# Fitting a nanobody to the mitomycin resistance protein

How can a protein grip a surface where exposed acids sit among aromatic and aliphatic side chains? Burying a charge costs it its water, so a binder must offer polar partners while covering the greasy parts. Here the target is the bacterial mitomycin resistance protein, and the binder is a nanobody. All structures and outcomes come from a structure prediction model, and real binding may differ.

Target sequence: MNPNKVKRNNIVKLTDLPNIGKAMEQDLLLLGINKPSDLTEKNPYELYEDLCQKTGIKHDLCVLDVFISITRFMDGGEPKFWWEFTEERKRHIDDLE

Starting nanobody: QVQLQESGGGLVMTGGSLRLSCAVSGRTSDIDLFAWFRQAPGKEREFVSGMTRISGKIYSADSVKDRFTISRDKTKNTVYLQMNSLKPEDTAVYYCAAIEILEGDSYKYPEDYDYWGQGTQVTVSS

Structure prediction before any mutation:
């Protein structure tokens, strides 16, 4: 869902989460994330690594930024666009190379 | 694309400590996991400890899990192995290694690794 349209009191299904469409919903289901509450206390960096390992594909790092956005939101943060987390992610994994 | 160079090996007494370093050069963004292996004379290479690049998840062999700690300094592009409470059975050549695509338990198997250092000797004496 577009983050500007996300309402915390209306979160029922995965596609109600910021930045989550049908494709990302399927990725979450593959990870055993069936509902928004399954994201509480999850590490988005582990979710990304697990997705790549399960699929055998190195997914675009914007997928990691999406996982940061939804875990941050479920932990009480404001709904934000995934690209607002790109700088944080780069500092965390040290993309300075 | 990635080069690995170990250092810090040497002679140490039983019960002592040693820190190994692995300098990483080249394109580390392709790497899923960094690891240490060791090979004692007449034995096969065995997995010691590994660390995923993105989340920092750690895998360790049971024989070392309470004594050896893998870590990474991203700013220095260096992977470390801190070895404490060393025993004579820890005597081996220690290798730094890296795997591009980690699948299941592939971290355990030397044949699944894409890059290797030349090794550094650790000798634990009584």
């Amino acid at each position: 869902m577009n983050p500007n349209k996300v309402k915390r009191n209306n979160i029922v299904k995965l596609t109600d989460l910021p930045n989550i469409g049908k494709a990302m919903e399927q990725d979450l289901l593959l990870l055993g994330i069936n509902k928004p509450s399954d994201l509480t206390e999850k590490n988005p960096y582990e979710l990304y690594e697990d997705l790549c390992q399960k699929t055998g594909i190195k997914h675009d790092l914007c997928v990691l930024d999406v996982f940061i956005s939804i875990t941050r939101f479920m932990d009480g943060g404001e709904p934000k666009f995934w690209w607002e987390f790109t700088e944080e992610r780069k500092r965390h994994i040290d993309d300075l190379e | 694309q990635v080069q690995l160079q170990e250092s810090g090996g040497g002679l140490v007494m039983t019960g002592g400590s040693l820190r190994l370093s692995c300098a990483v050069s080249g394109r580390t963004s392709d790497i899923d996991l960094f690891a240490w292996f060791r090979q004692a004379p007449g034995k096969e290479r065995e997995f010691v400890s590994g660390m995923t690049r993105i989340s920092g998840k750690i895998y360790s062999a049971d024989s070392v899990k309470d004594r050896f700690t893998i870590s990474r300094d991203k700013t220095k592009n260096t992977v470390y192995l801190q070895m404490n409470s060393l025993k004579p059975e820890d005597t081996a050549v220690y290798y730094c290694a890296a795997i591009e695509i980690l699948e299941g338990d592939s971290y355990k198997y030397p044949e699944d690794y894409d890059y290797w250092g030349q090794g550094t000797q650790v000798t634990v004496s009584s």

Numbering runs sequentially along each chain, not by an antibody scheme. Each round makes substitutions in the incumbent, the best nanobody so far.

## The loops facing the site

What does T28I + D30Y + E103T do? The binder's Thr28 grazes the target's Glu97, Asp30 hydrogen-bonds through its backbone to the target's Lys58, and Glu103 brushes the target's Gly56.

The variant ranks better and becomes the incumbent. Ile28 and Tyr30 keep the old contacts, while Thr103 also skims the target's Gln53. Shedding acidic groups near an acidic surface may help, but no single substitution can take the credit.

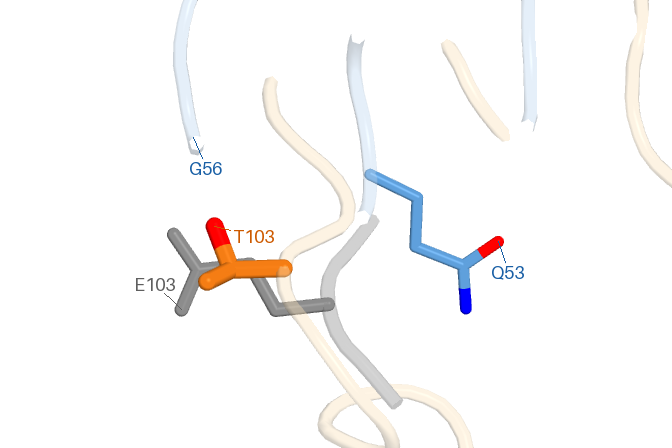
E103T beside the target's Gln53 and Gly56, with the old side chain gray, the new one orange and target residues blue. Only one of the repeated predictions is pictured each time, with dashes for its possible hydrogen bonds; only those that persist from model to model count as bonds in the text.

In CDR2, Arg53 lightly touches the target's Glu49 and Ile93, and Lys57 forms a salt bridge with its Asp50. How does R53Q + K57R fare?

It scores far below the incumbent, and the model cannot place it reliably. The lost charge at 53 or the bulkier cation at 57 could be responsible.

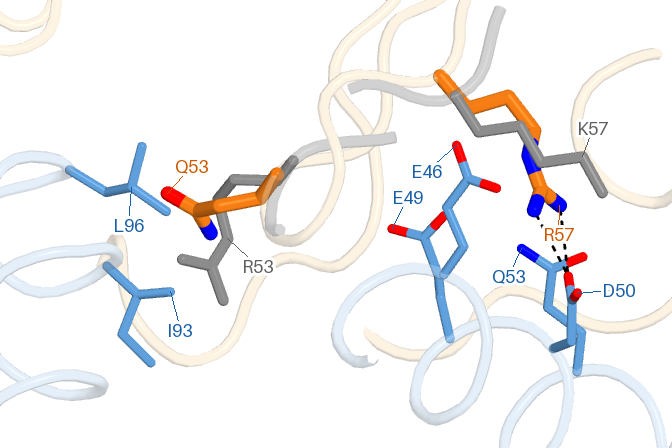
R53Q + K57R among target residues including Glu49, Asp50 and Ile93.

What about I31V + D32N in CDR1, where Ile31 grazes the target's Lys58 and Asp32 forms a salt bridge with it?

This pair ranks worse. Val31 makes no steady contact, and Asn32 only brushes the target's Glu49. The binder's Tyr30 and Glu100 lose their backbone hydrogen bonds to Lys58, although Ser29 gains one, suggesting that the loops settle less well around the lysine.

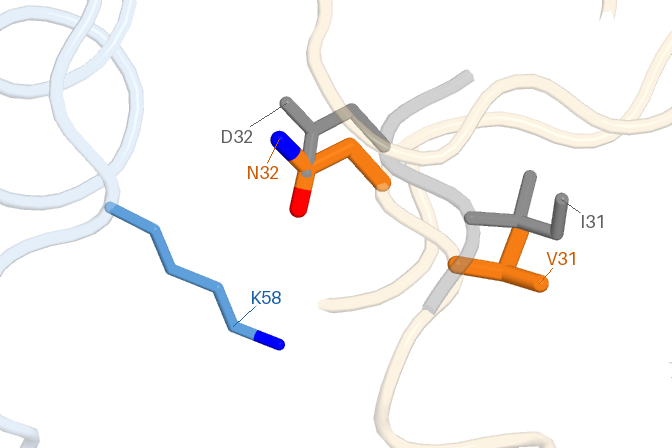
I31V + D32N next to the target's Lys58.

## Around the target's Glu49 helix

The binder's Thr52 hydrogen-bonds to the target's Glu49 and rests against it. Ile54 nestles among the target's Tyr45, Tyr48, Glu49 and Ile93, its backbone bonding to Glu49, while the backbone of Gly104 bonds to the target's Gln53. What follows from T52R + I54R + G104L?

The calculation strongly disfavors it and finds no dependable arrangement. Arginine can pair with acids, but these long, charged side chains probably fit poorly where compact ones lay close against the helix.

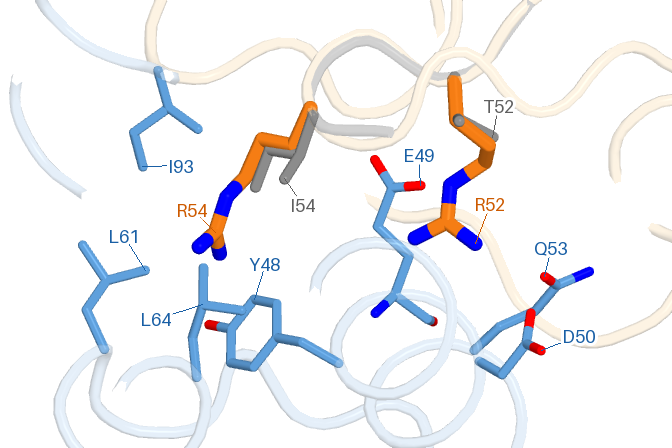
T52R + I54R laid onto the earlier pose, near the target's Tyr48, Glu49 and Ile93.

Would T52S + I54Y suit the same spot, where threonine bonds to the target's Glu49 and isoleucine meets its tyrosines?

The design ranks worse, and its pose shifts. Ser52 keeps the hydrogen bond but loses the packing. Tyr54 retains the target's Tyr48, Glu49 and Ile93 and adds a backbone bond to His92, but leaves Tyr45. The framework's Lys74 comes to rest on the target's Asp94. The original branched side chains seem to match this surface more closely.

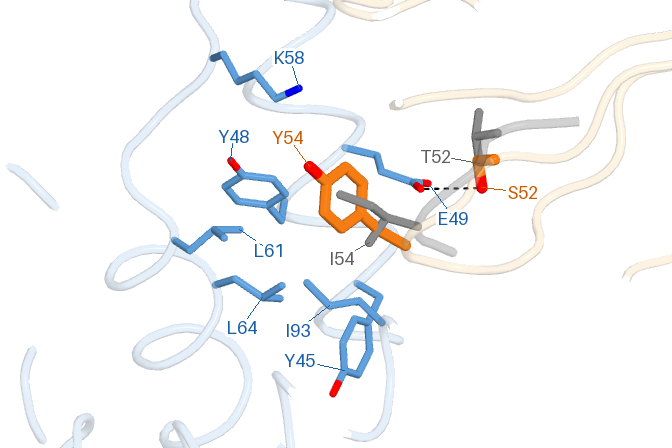
T52S + I54Y with target residues including Tyr45, Tyr48, Glu49 and Ile93.

Glu100 in CDR3 reaches the target's Lys58 through a backbone hydrogen bond. Does the charge reversal E100R matter?

It ranks far worse, with no trustworthy placement. A backbone contact does not explain this; the glutamate may help shape the binder's own loop.

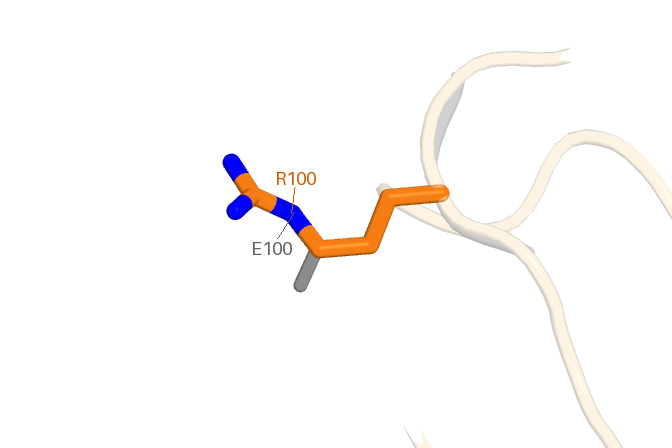
E100R laid onto the earlier pose, with no target residue close enough to draw.

What happens with K57N, which replaces the binder's salt-bridge partner for the target's Asp50?

The variant falls far below the incumbent, and its position becomes uncertain. Asparagine is shorter and neutral, so lysine's particular combination of reach and charge may matter, possibly beyond the salt bridge itself.

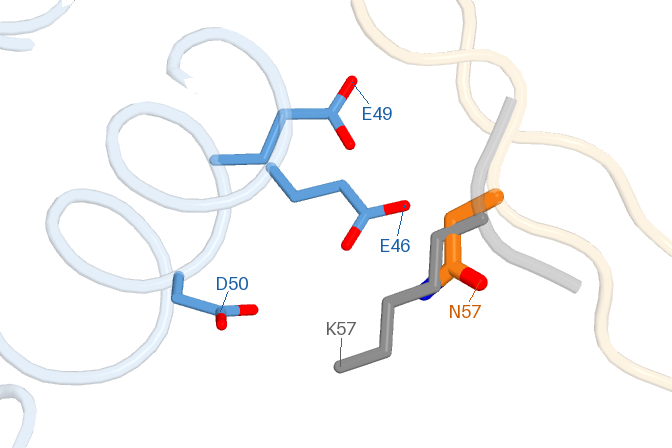
K57N facing the target's Glu46, Glu49 and Asp50.

The binder's Ser29 skims the target's Glu97, Thr52 bonds to its Glu49, and the Glu100 backbone bonds to its Lys58. How does S29R + T52V + E100D compare?

It is heavily disfavored and yields no reliable complex. Valine has threonine's shape without the hydroxyl that Glu49 can accept a bond from, a plausible cost, though the other substitutions may contribute.

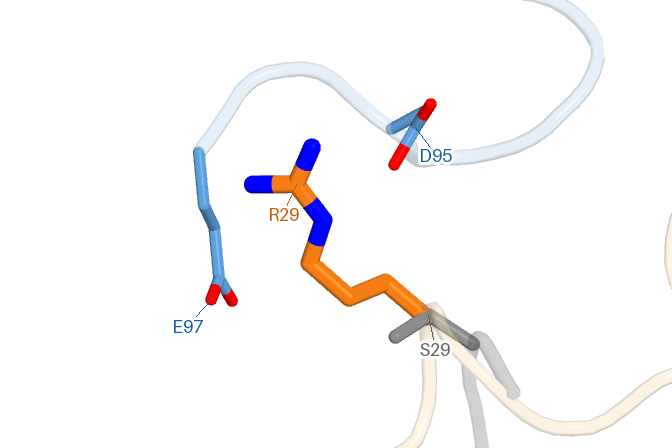
S29R near the target's Asp95 and Glu97.

## CDR1 and the target's Lys58

Asp32 forms the binder's salt bridge to the target's Lys58, while Asp112 in CDR3 has no steady target contact. What comes of D32S + D112K?

The pair scores above the incumbent and replaces it. Ser32 only grazes the target's Glu49 and Lys58, Lys112 makes no lasting contact, and the Glu100 backbone bond disappears. The contacts do not explain the gain. A small residue at 32 or a less negative binder might help, and this salt bridge appears dispensable.

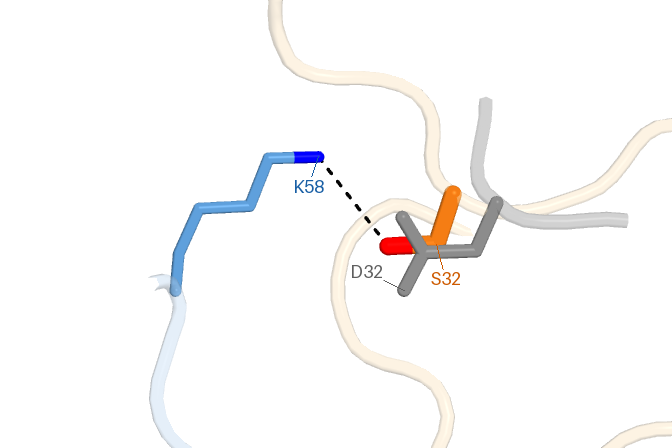
D32S beside the target's Lys58.

Ile28 now has no persistent contact with the target. Does its isomer, introduced by I28L, make a difference?

The two rank about level, so isoleucine stays. Leu28 leans on the target's Asp95, but a hydrocarbon against an exposed acid probably offers little.

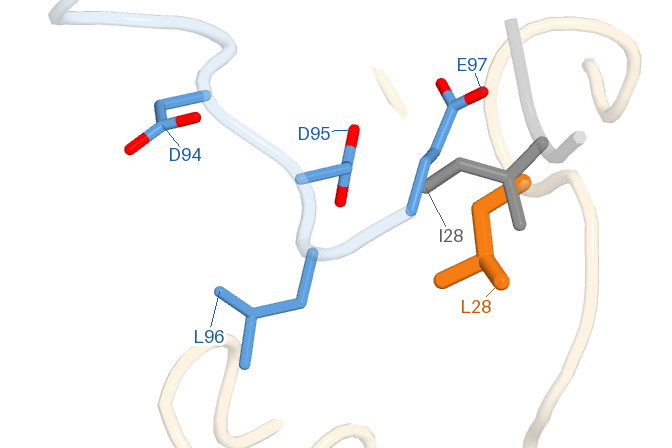
I28L beside the target's loop from Asp94 to Glu97.

What does S32E do, putting an acid where serine lightly touches the target's Glu49 and Lys58?

It ranks far worse. Glu32 brushes both, along with the target's Cys52, without forming a salt bridge. The longer side chain may crowd the site and bring its charge too near Glu49.

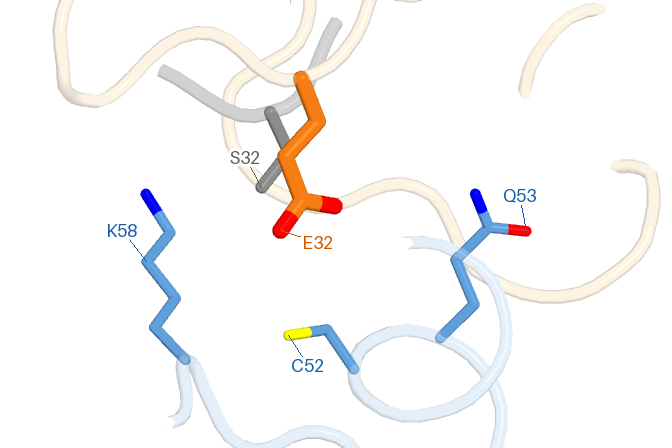
S32E with the target's Cys52, Gln53 and Lys58.

And Y30E, at a binder position whose backbone hydrogen-bonds to the target's Lys58?

The calculation favors it, making it the incumbent. Glu30 keeps the same backbone bond, so the contacts leave the gain unexplained. General attraction to the lysine is possible, though no salt bridge appears.

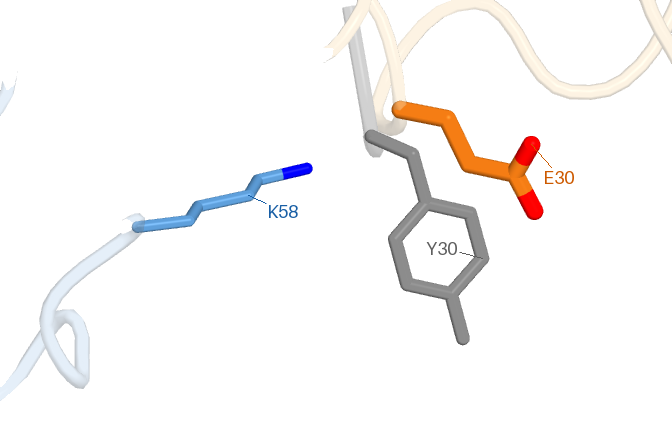
Y30E near the target's Lys58.

## CDR2 and CDR3 at the target's Glu49 and Gln53

The binder's Thr52 bonds to the target's Glu49. Ser55 does so through both backbone and side chain while lying against the target's Tyr45 and Glu46, and Thr103 grazes its Gln53 and Gly56. How does T52E + S55K + T103N rank?

It lands far below the incumbent, without a credible pose. Glu52 would face a like charge, and Lys55 may be too long for serine's niche.

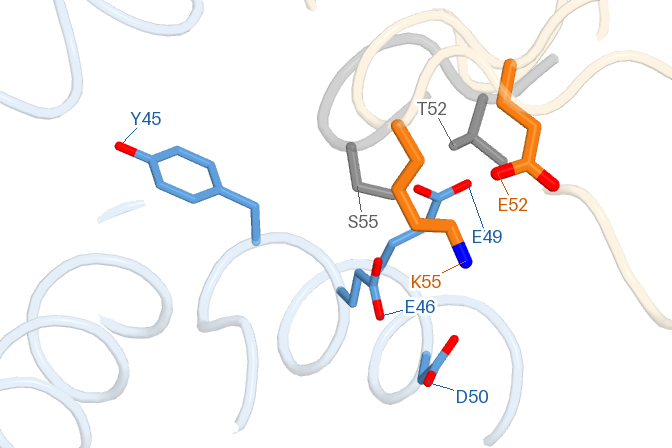
T52E + S55K with the target's Tyr45, Glu46, Glu49 and Asp50.

What if side chains are trimmed by S55G + K57V + Y107A? Ser55 bonds to the target's Glu49, Lys57 pairs with its Asp50, and Tyr107 skims its Gln53.

The result ranks far worse, and the model cannot settle on a complex. Losing the hydroxyl and the amine together probably leaves the acidic helix short of partners, though the tyrosine could matter too.

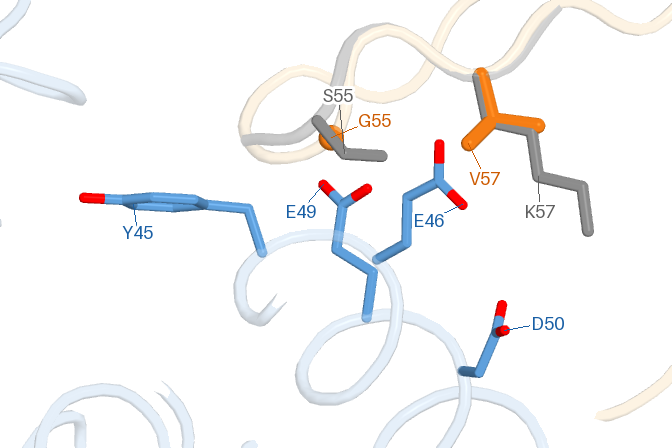
S55G + K57V laid onto the earlier pose, by the target's Tyr45, Glu46, Glu49 and Asp50.

Ile54 covers the target's Tyr45, Tyr48 and Ile93, and the binder's Tyr59 hydrogen-bonds to the target's Gln53. Where does I54T + Y59E stand?

It is strongly disfavored, with no dependable placement. Threonine offers less hydrophobic surface, while glutamate would give up tyrosine's bond and add negative charge near an acidic helix. Either could hurt.

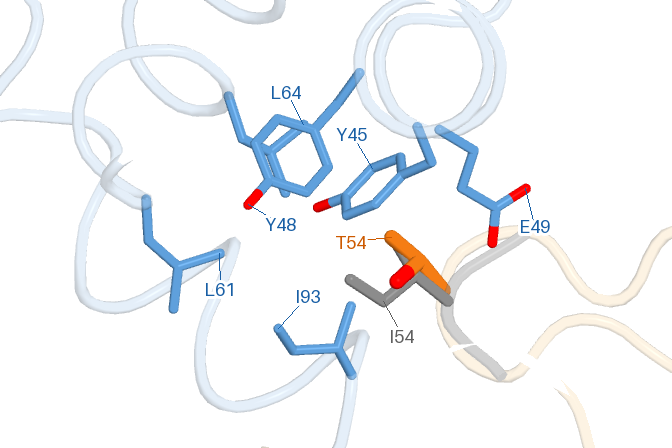
I54T among target residues including Tyr45, Tyr48 and Ile93.

How does T52H + S55R work out, exchanging the binder's hydroxyl partners for the target's Glu49 for nitrogen donors?

This design scores far below the incumbent, its docking unresolved. Both newcomers can donate hydrogen bonds, so their bulk is the likelier problem.

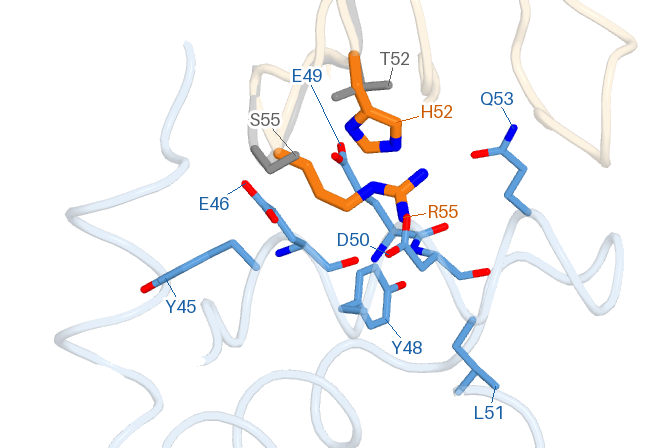
T52H + S55R laid onto the earlier pose, near target residues including Tyr45, Glu46 and Glu49.

The binder's Gly56 brushes the target's Glu49, and Gly104 bonds through its backbone to the target's Gln53. What is the effect of G56E + G104L?

The ranking is essentially unchanged, and the incumbent stays. Glu56 still only grazes Glu49, Leu104 trades the hydrogen bonds for packing against Gln53, and Lys57 loses its salt bridge. New packing may offset those losses. Leucine's acceptance here also points to the arginines as the trouble in T52R + I54R + G104L.

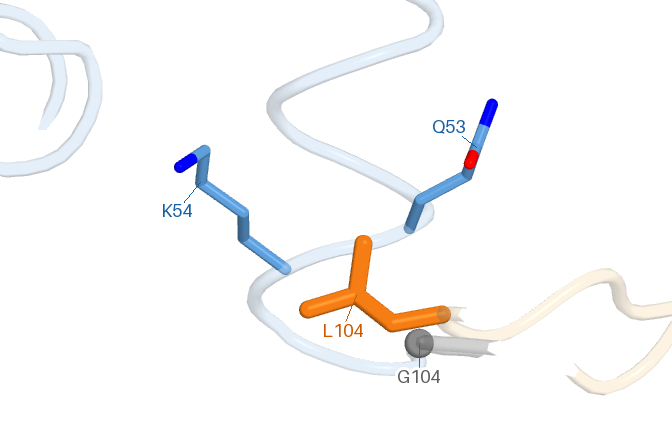
G104L beside the target's Gln53 and Lys54.

## The whole interface

The best design carries T28I + D30E + D32S + E103T + D112K. It ranks far better than the start, and its predicted interface is moderately confident.

Final nanobody: QVQLQESGGGLVMTGGSLRLSCAVSGRISEISLFAWFRQAPGKEREFVSGMTRISGKIYSADSVKDRFTISRDKTKNTVYLQMNSLKPEDTAVYYCAAIEILTGDSYKYPEKYDYWGQGTQVTVSS

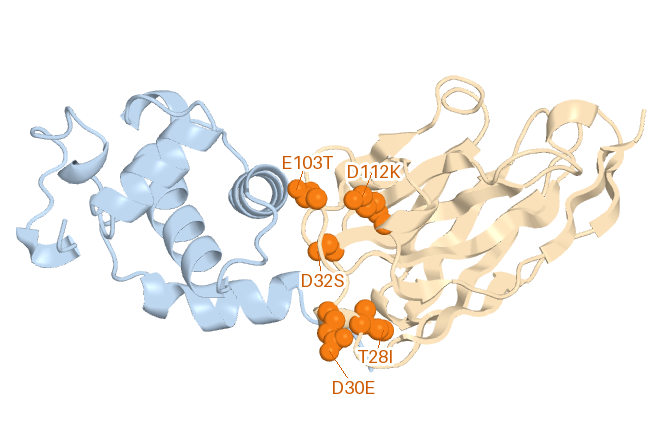
The final complex, with the target pale blue, the binder pale orange and the side chains that differ from the start as orange spheres.

What does this target want? The predictions favor a close-fitting CDR2, with small hydroxyl side chains at Thr52 and Ser55 for the target's Glu49, a branched hydrophobe at Ile54 for its Tyr45, Tyr48 and Ile93, and Lys57 opposite its Asp50. Of these, only Lys57 is tested alone. Around that core, the binder's Arg53 pairs with the target's Asp95, and Tyr59, Leu102 and Gly104 engage the target's Gln53. The framework's Lys74 and Asn77 bond to the target's backbone at His92 and Leu96.

In CDR1, the calculation favors backbone bonds from Ser29 and Glu30 to the target's Lys58, with a small residue at 32. It disfavors glutamate at 32, arginine at 100 and designs with bulky side chains at 52, 54 or 55. Although the site is acidic, the modelled gains come from edits at the margins, with the fit of CDR2 left intact.